The target is the DUF1257 domain-containing protein from Paenibacillus.

Target sequence: MSHWVEKKTNFVDIETLAEACKLIGLTLTENERARGWNGNSIKAEYVIKLKGKYDIAFIQKDGRWDISADWYDGSVEKAIGKDGNNLKQAYTAAAALKVARAHGHPVEMQRTDNGEIKLVLTVGARG

Starting binder sequence: QELPPNTREFIIDRPGGEVILVRETKLSPGVYELDLPRGPYDPNDPRVKELRERREKEKPESEETQEFLEELQQ

Everything that follows, the structures as much as the gains and losses in binding, is a computer model's prediction; none of it was observed in an experiment.

## Variant 1: P to M at position 15

The first variant carried a single substitution, P to M at position 15 of the starting binder. It strongly underperformed the start in silico. P15 sat in a loop, lightly touching the target's N10 and V12. With M15, the model no longer settled on a reliable placement, so no new contacts could be read. Such slight contacts don't explain so large a predicted loss. The starting design remained the current lead.

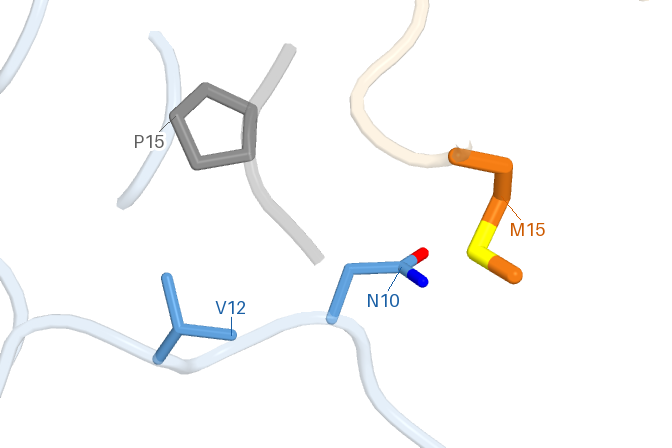
P to M at position 15, laid onto the earlier design's pose, with the old side chain in gray, the new one in orange and target residues N10 and V12 in blue. In every panel, a dashed line is a polar contact in that particular model; the text follows the consensus of the predictions, so the two can differ.

## Variant 2: E to I at position 33

Next came E to I at position 33, on the binder's third strand. This variant was expected to be a stronger binder than the start, and it became the current lead. E33 had rested against the target's V120; I33 covered both V120 and T122. A likely reason is that an oily side chain suits a valine better than a charged one does.

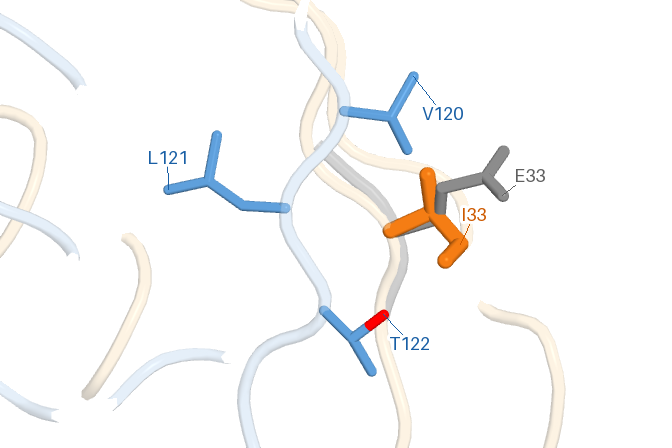
E to I at position 33, with target residues V120, L121 and T122.

## Variant 3: E to I at position 18, D to N at position 42

Two substitutions went in together: E to I at position 18, on strand 2, and D to N at position 42, in a loop. Predicted affinity decreased, and the lead stayed put. E18 had lain against the target's N10 and Y91 and hydrogen-bonded to T92, whereas I18 only brushed T92. Position 42 had no steady contact with either residue.

The whole pose also shifted. The backbone hydrogen bond to target N10 passed from G16 to P15, the strand pairing with V123 passed from Y32 to G30, and R23 drew near K118, another positive charge. Isoleucine's side chain cannot hydrogen-bond, which may have contributed, but the pairing of edits leaves the cause open.

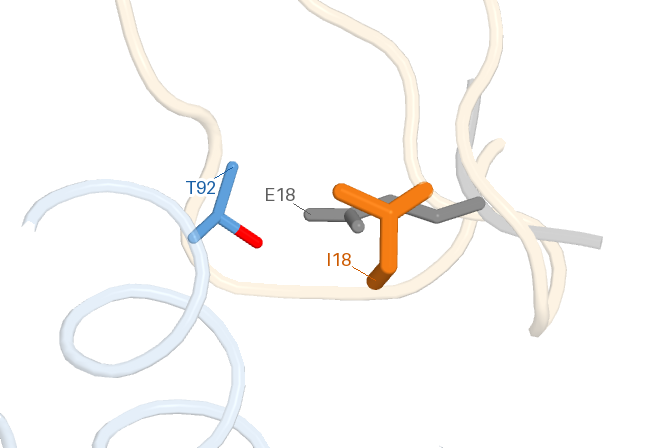
E to I at position 18, with the old binder laid onto the new pose and target residue T92 shown.

## Variant 4: L to N at position 36, S to A at position 62

Here L became N at position 36, on strand 3, and S became A at position 62, in a loop. The variant was predicted to be a far poorer binder than the current lead, which was kept. L36 had paired through its backbone with the target's L119 while its side chain covered L119 and L121; S62 had only grazed V123. The model gave no trustworthy pose for the new pair. Polar asparagine is probably a poor match for two leucines, though S62A was not tested separately.

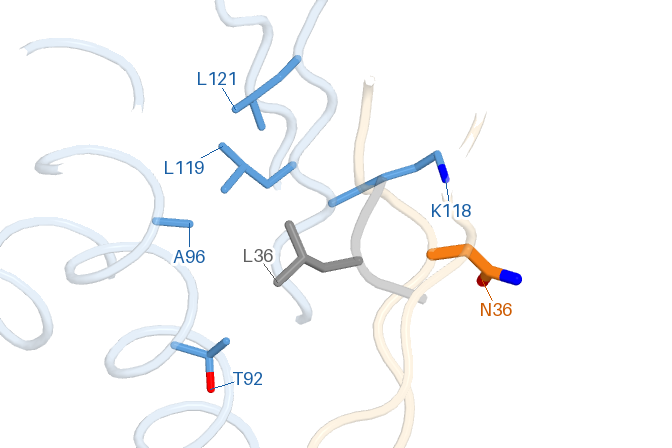
L to N at position 36, laid onto the earlier design's pose, with target residues T92, A96, K118, L119 and L121.

## Variant 5: P to T at position 37, R to I at position 38

The next two substitutions were neighbors on strand 3: P to T at position 37 and R to I at position 38. Together they outperformed the current lead in silico and replaced it. Neither original residue had held a steady target contact. Afterwards, T37 leaned on the target's E116, and I38 nestled among Q89, T92, A93 and L119. The backbone of I38 also hydrogen-bonded to Q89 and paired with I117.

Nearby, P40 gained G115 and E116, Y32 let go of V123, and the backbone bond to N10 moved from G16 to P15. Isoleucine's oily side chain plausibly suits A93 and L119, but this variant alone could not divide the credit.

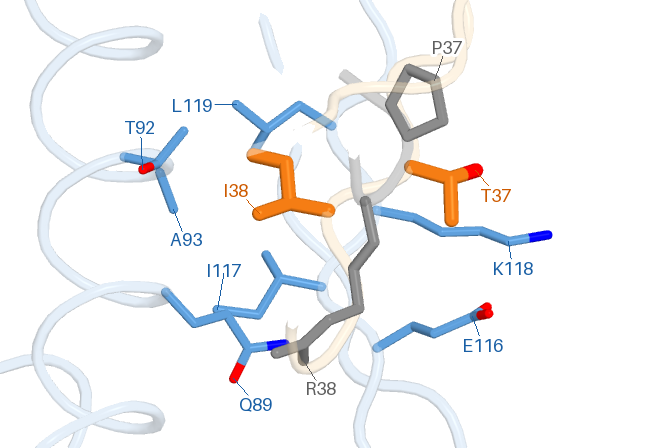
P to T at position 37 and R to I at position 38, with target residues Q89, T92, A93, E116, I117, K118 and L119.

## Variant 6: E to D at position 18, V to I at position 31

This variant combined E to D at position 18 with V to I at position 31, on strands 2 and 3. Predicted affinity was essentially unchanged, so the lead stood. E18 had hydrogen-bonded to the target's T92; D18 did so too, and added N10. Both V31 and I31 lightly touched V123 and its neighbors T122 and G124. Each swap kept the character of its side chain, which probably explains the small effect.

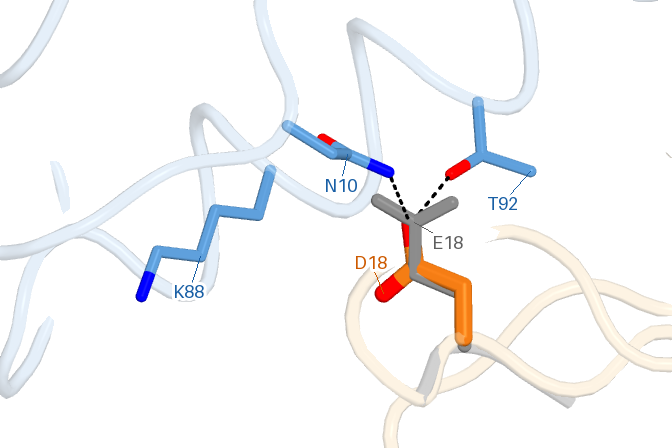
E to D at position 18, with target residues N10, K88 and T92.

## Variant 7: I to P at position 20, E to D at position 64

I to P at position 20, on strand 2, was joined by E to D at position 64, on helix 2. The pair was expected to reduce affinity severely, and the lead was retained. I20 had pressed on the target's T92, while E64 had lightly touched H105, V123, G124 and R126. No dependable pose emerged for the variant. Proline often disrupts strands, so P20 is a reasonable suspect, but the result belongs to both edits.

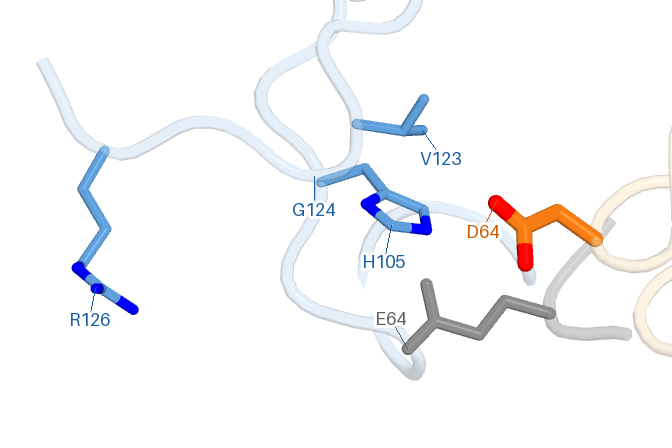
E to D at position 64, with target residues H105, V123, G124 and R126.

## Variant 8: P to K at position 15

Position 15 returned, now as P to K alone. It was predicted to bind about as well as the current lead, which was not replaced. P15's backbone had hydrogen-bonded to the target's N10; K15 merely grazed that residue, and P40 lost its hold on E116. Evidently the model did not depend heavily on either contact.

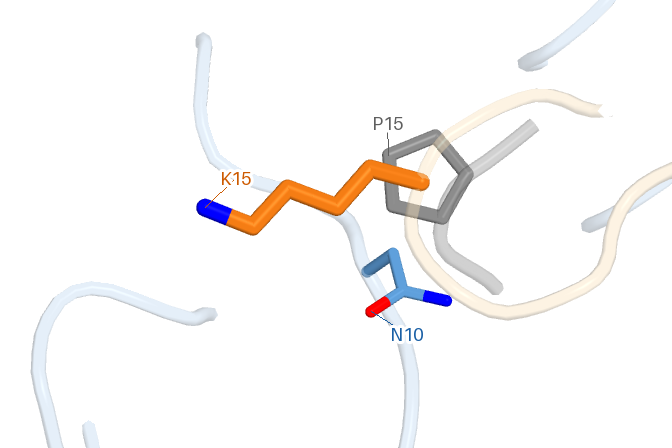
P to K at position 15, with target residue N10.

## Variant 9: T to W at position 65

On helix 2, T became W at position 65. The variant underperformed the current lead in silico and was set aside. That is surprising from the contacts: T65 had only skimmed the target's V123, while W65 covered it. F68 and E71 both gained H103, and L72 gained V99. The contact list offers no explanation for the predicted loss.

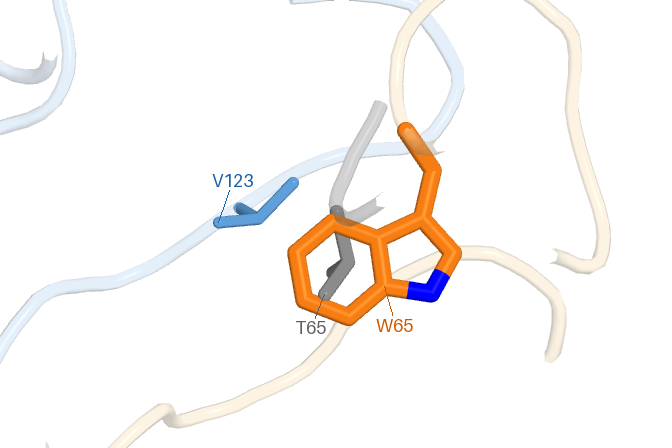
T to W at position 65, with target residue V123.

## Variant 10: R to N at position 14, E to N at position 71

Two asparagines arrived together, R to N at position 14 on strand 1 and E to N at position 71 on helix 2. The variant was expected to be a weaker binder, leaving the lead in place. R14 had packed against the target's T92, and N14 hydrogen-bonded to it instead. N71 kept E71's contact with V99 and its hydrogen bond to H103.

Farther off, I33 lost T122, P40 traded G115 and E116 for Q89, V31 gained A125, and Y41 gained E116. The loss at I33 may have mattered, but the contacts do not settle it.

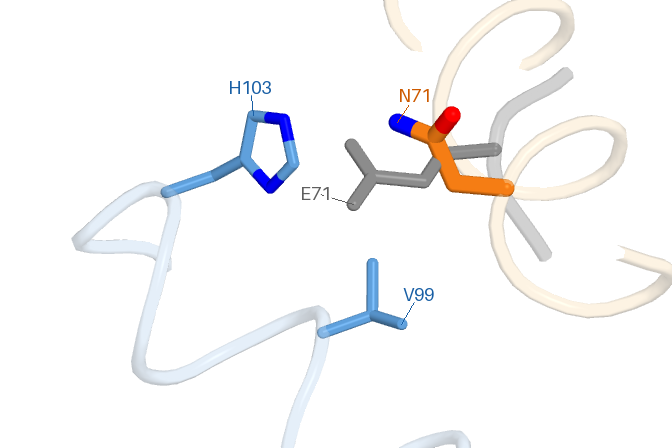
E to N at position 71, with target residues V99 and H103.

## Variant 11: E to H at position 18, L to K at position 72

This time E became H at position 18, on strand 2, and L became K at position 72, on helix 2. Predicted affinity fell sharply, and the lead was unchanged. H18 gave up the hydrogen bond to the target's T92 and lay against N85, K88 and Q89. L72 had covered A96; K72 found no steady partner.

I33 also lost T122, I38 lost Q89, and P15 exchanged its backbone hydrogen bond to N10 for side-chain packing. A charged lysine is probably unsuited to an alanine surface, although E18H may share the blame.

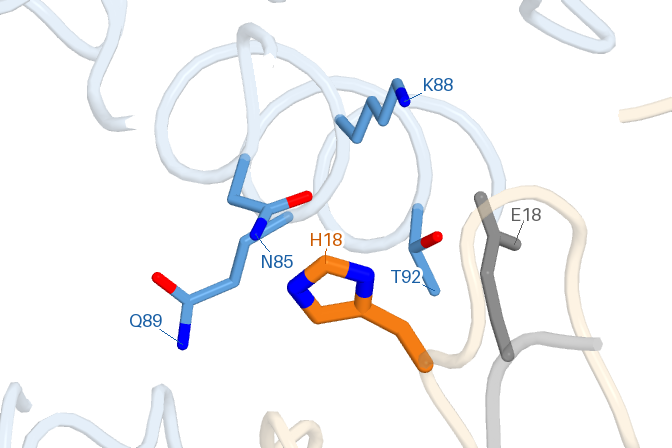
E to H at position 18, with target residues N85, K88, Q89 and T92.

## Variant 12: T to P at position 37, S to K at position 62

T to P at position 37 restored the starting residue there, alongside S to K at position 62. The result was a much poorer predicted binder than the current lead, which survived. T37 had rested on the target's E116, while P37 made only faint contact with E116, I117 and K118. S62's light touch on V123 disappeared with K62.

I38 lost Q89, P40 swapped G115 and E116 for N85, and L72 gained V99. The weakened contacts around strand 3 fit the prediction, but the two edits cannot be separated.

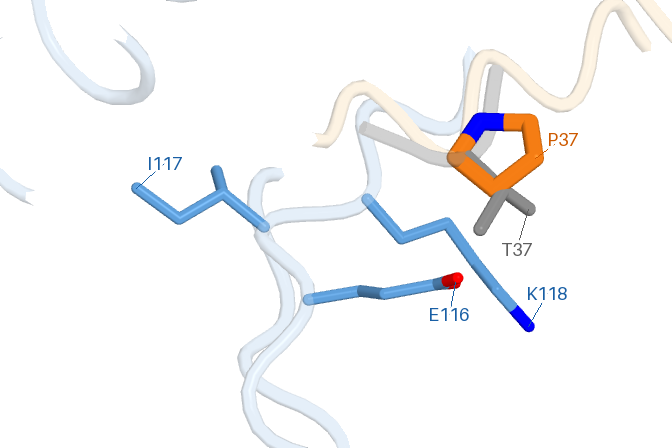
T to P at position 37, with target residues E116, I117 and K118.

## Variant 13: R to Q at position 55

R to Q at position 55 altered a loop. Predicted affinity barely moved, and the lead was kept. Neither residue held a steady target contact, which probably accounts for the result. The only change noted was P40 losing the target's G115.

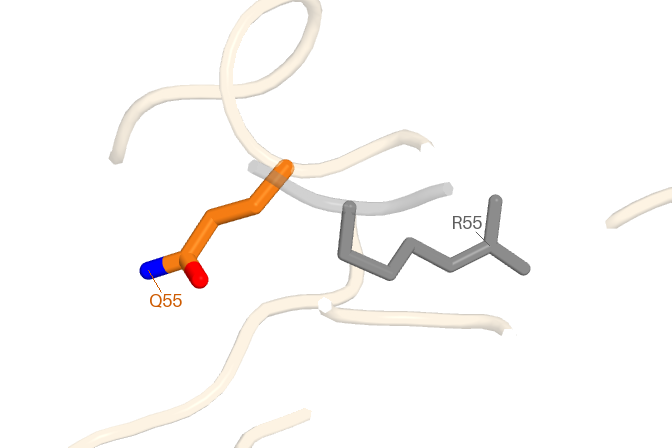
R to Q at position 55, where no target residue is close enough to be drawn.

## Variant 14: D to S at position 35

On strand 3, D became S at position 35. The model expected binding on a par with the current lead, so nothing was carried forward. D35 and S35 alike made only light contact with the target's L119 and V120. Losing the charge probably mattered little because the side chain was hardly engaged.

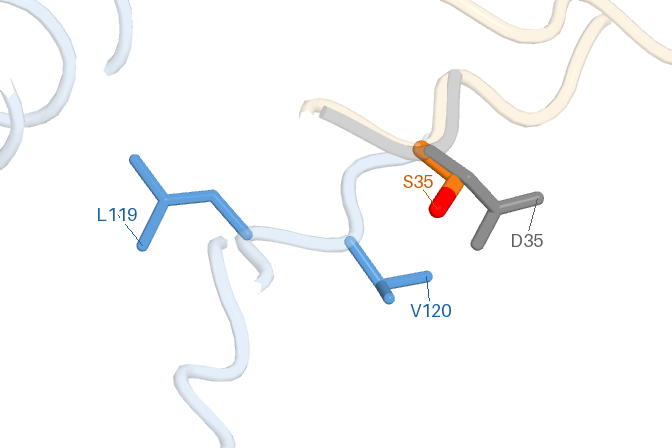
D to S at position 35, with target residues L119 and V120.

## Variant 15: P to K at position 15, E to D at position 64

Two substitutions seen before were now combined: P to K at position 15 and E to D at position 64. This variant was expected to enhance affinity, and it became the current lead. K15 lost P15's backbone hydrogen bond to the target's N10. On helix 2, E64's scattered light touches gave way to D64 packing against V123. D45 also came near E116, a like charge.

P15K alone had made little difference against the same lead, so D64, or its combination with K15, is the likelier source of the gain. D64 was never tested alone.

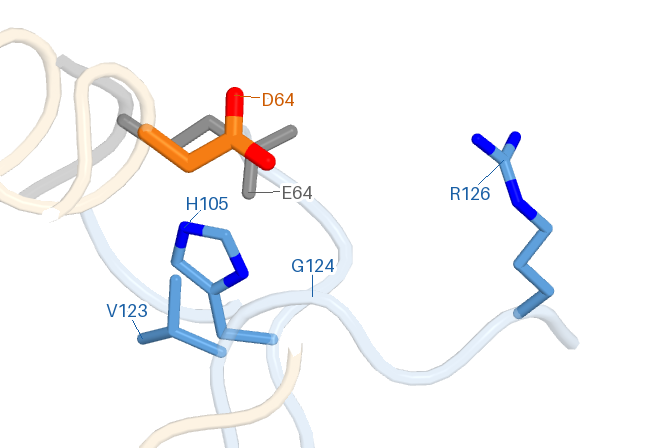
E to D at position 64, with target residues H105, V123, G124 and R126.

## Variant 16: I to Y at position 38, G to N at position 39

Adjacent strand 3 positions changed next, I to Y at 38 and G to N at 39. The variant fell far behind the current lead in silico. Y38 kept the target's Q89 and T92 but lost A93, L119 and both backbone hydrogen bonds, to Q89 and I117. N39 lost the same two backbone partners that G39 had held.

L36 released L119 and L121, and P40 released G115. D35 gained a salt bridge with K118, and Y41 met N85. The added bulk may have disturbed this tight stretch, but neither edit can be singled out here.

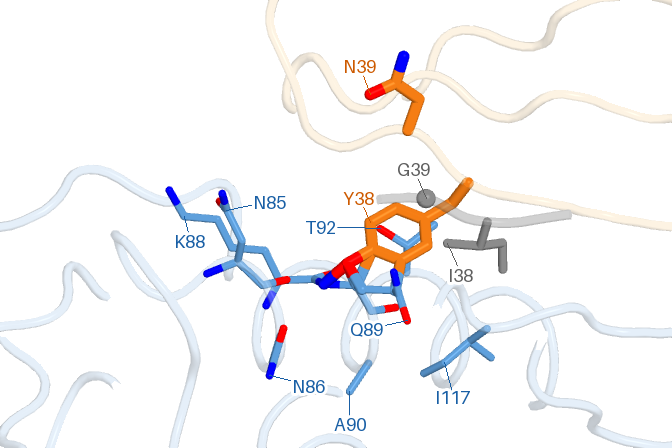
I to Y at position 38 and G to N at position 39, with target residues N85, N86, K88, Q89, A90, T92 and I117.

## Variant 17: G to H at position 30, I to Y at position 38

Y at position 38 came back, this time with G to H at position 30, in a loop. Again the variant was predicted to be a much weaker binder, and the lead held. Y38 retained the target's T92, A93 and L119 and its backbone pairing with I117, but lost Q89. H30 paired through its backbone with A125, where G30 had only skimmed V123 and G124.

D64 gained a hydrogen bond to G124's backbone, D35 packed on K118, P40 lost G115, and D45 moved away from E116. With so many contacts kept or gained, the list does not explain the size of the drop.

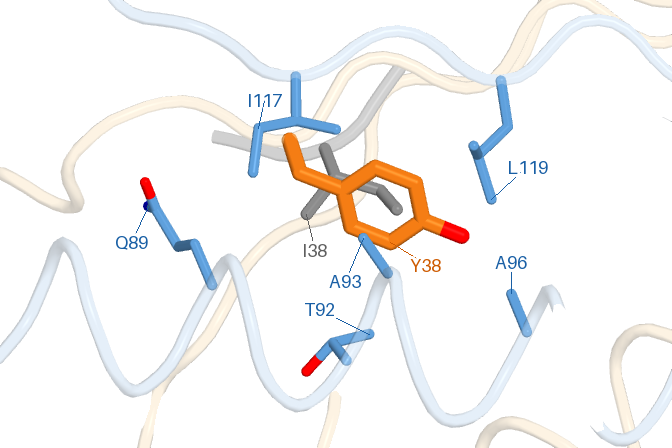
I to Y at position 38, with target residues Q89, T92, A93, A96, I117 and L119.

## Variant 18: G to L at position 16, L to E at position 72

G became L at position 16, in a loop, and L became E at position 72, on helix 2. Predicted affinity decreased greatly, and the lead was kept. L16 spread over the target's K8, T9 and N10, where G16 had only touched N10. E72 held A96 but lost A95.

E71 gained H103, F68 lost H105, and D45 moved away from E116. A negative charge probably sits poorly against alanines, though G16L could also have done harm.

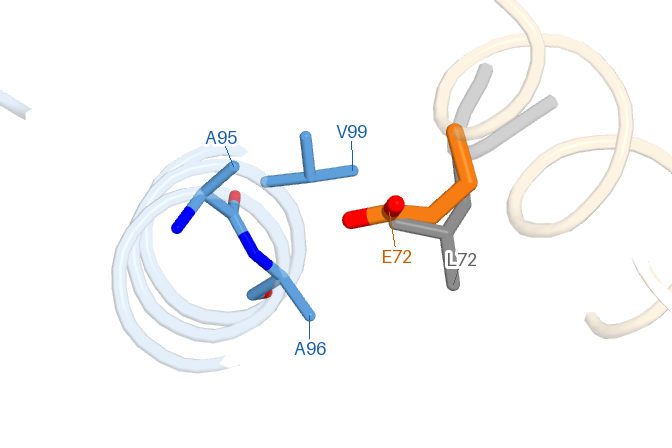
L to E at position 72, with target residues A95, A96 and V99.

## Variant 19: I to R at position 38

Finally, I to R at position 38 was made alone. It was expected to be a far weaker binder than the current lead. R38 lost every steady contact I38 had made: the target's Q89, T92, A93 and L119, plus the backbone bonds to Q89 and I117. L34 also lost L121, L36 lost L119, and T37 moved from E116 to K118, while E18 gained N10 and P40 gained Q89. A long, charged side chain is probably a poor fit beside A93 and L119.

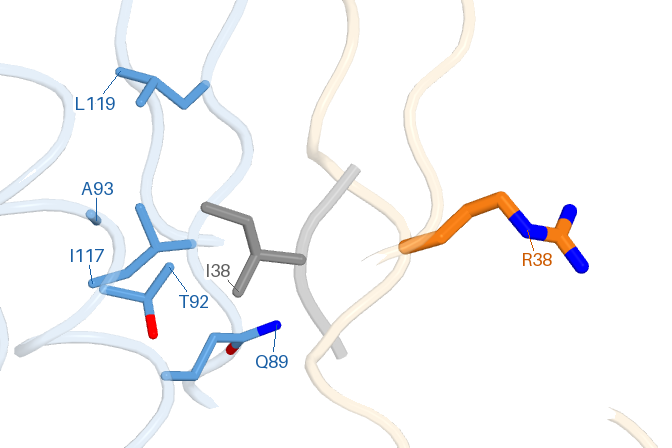
I to R at position 38, with target residues Q89, T92, A93, I117 and L119.

## The overall best

The variant with K15 and D64 finished as the overall best. It also carried I33, T37 and I38, and was predicted to bind far more strongly than the start.

Final binder sequence: QELPPNTREFIIDRKGGEVILVRETKLSPGVYILDLTIGPYDPNDPRVKELRERREKEKPESEDTQEFLEELQQ

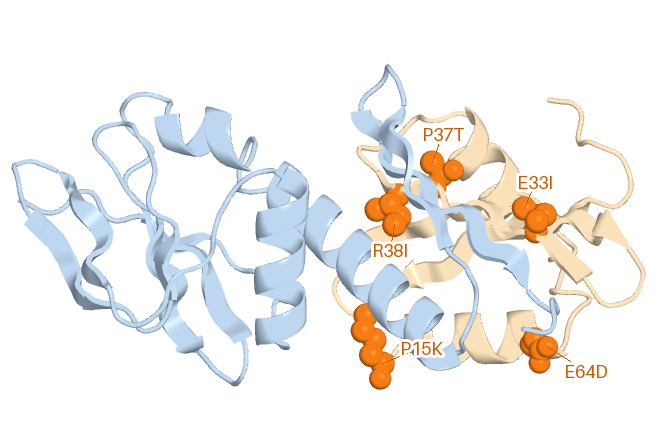
The whole final complex, with the target in pale blue, the binder in pale orange and the side chains that differ from the start as orange spheres.

## What this target wants from a binder

The predictions favor a binder strand, positions 32 to 39, paired with the target strand running from E116 to V123. Oily side chains suit it at 33, 36 and 38. Position 38 has the clearest support: arginine alone was predicted to be very costly, and tyrosine fared badly in both combinations. Asparagine at 36 also did badly, though with a partner edit. Threonine at 37 looks preferable to proline, with the same caution.

Helix 2 should present an oily residue at 72 to the target's A95 and A96; both charged replacements coincided with large predicted losses, each beside another edit. F68, against V99, A100, H105 and L121, appears to be a second anchor, but it was never varied. Aspartate at 64 is promising, while tryptophan at 65 is best avoided.

Near T92, a short acidic side chain at 18 is favored: glutamate and aspartate looked interchangeable, while isoleucine and histidine appeared only in poorer combinations. Proline at 20 is a risk. Position 15 accepted lysine but not methionine, and positions 35 and 55 tolerated the loss of charge. Above all, added contacts did not guarantee better predicted binding.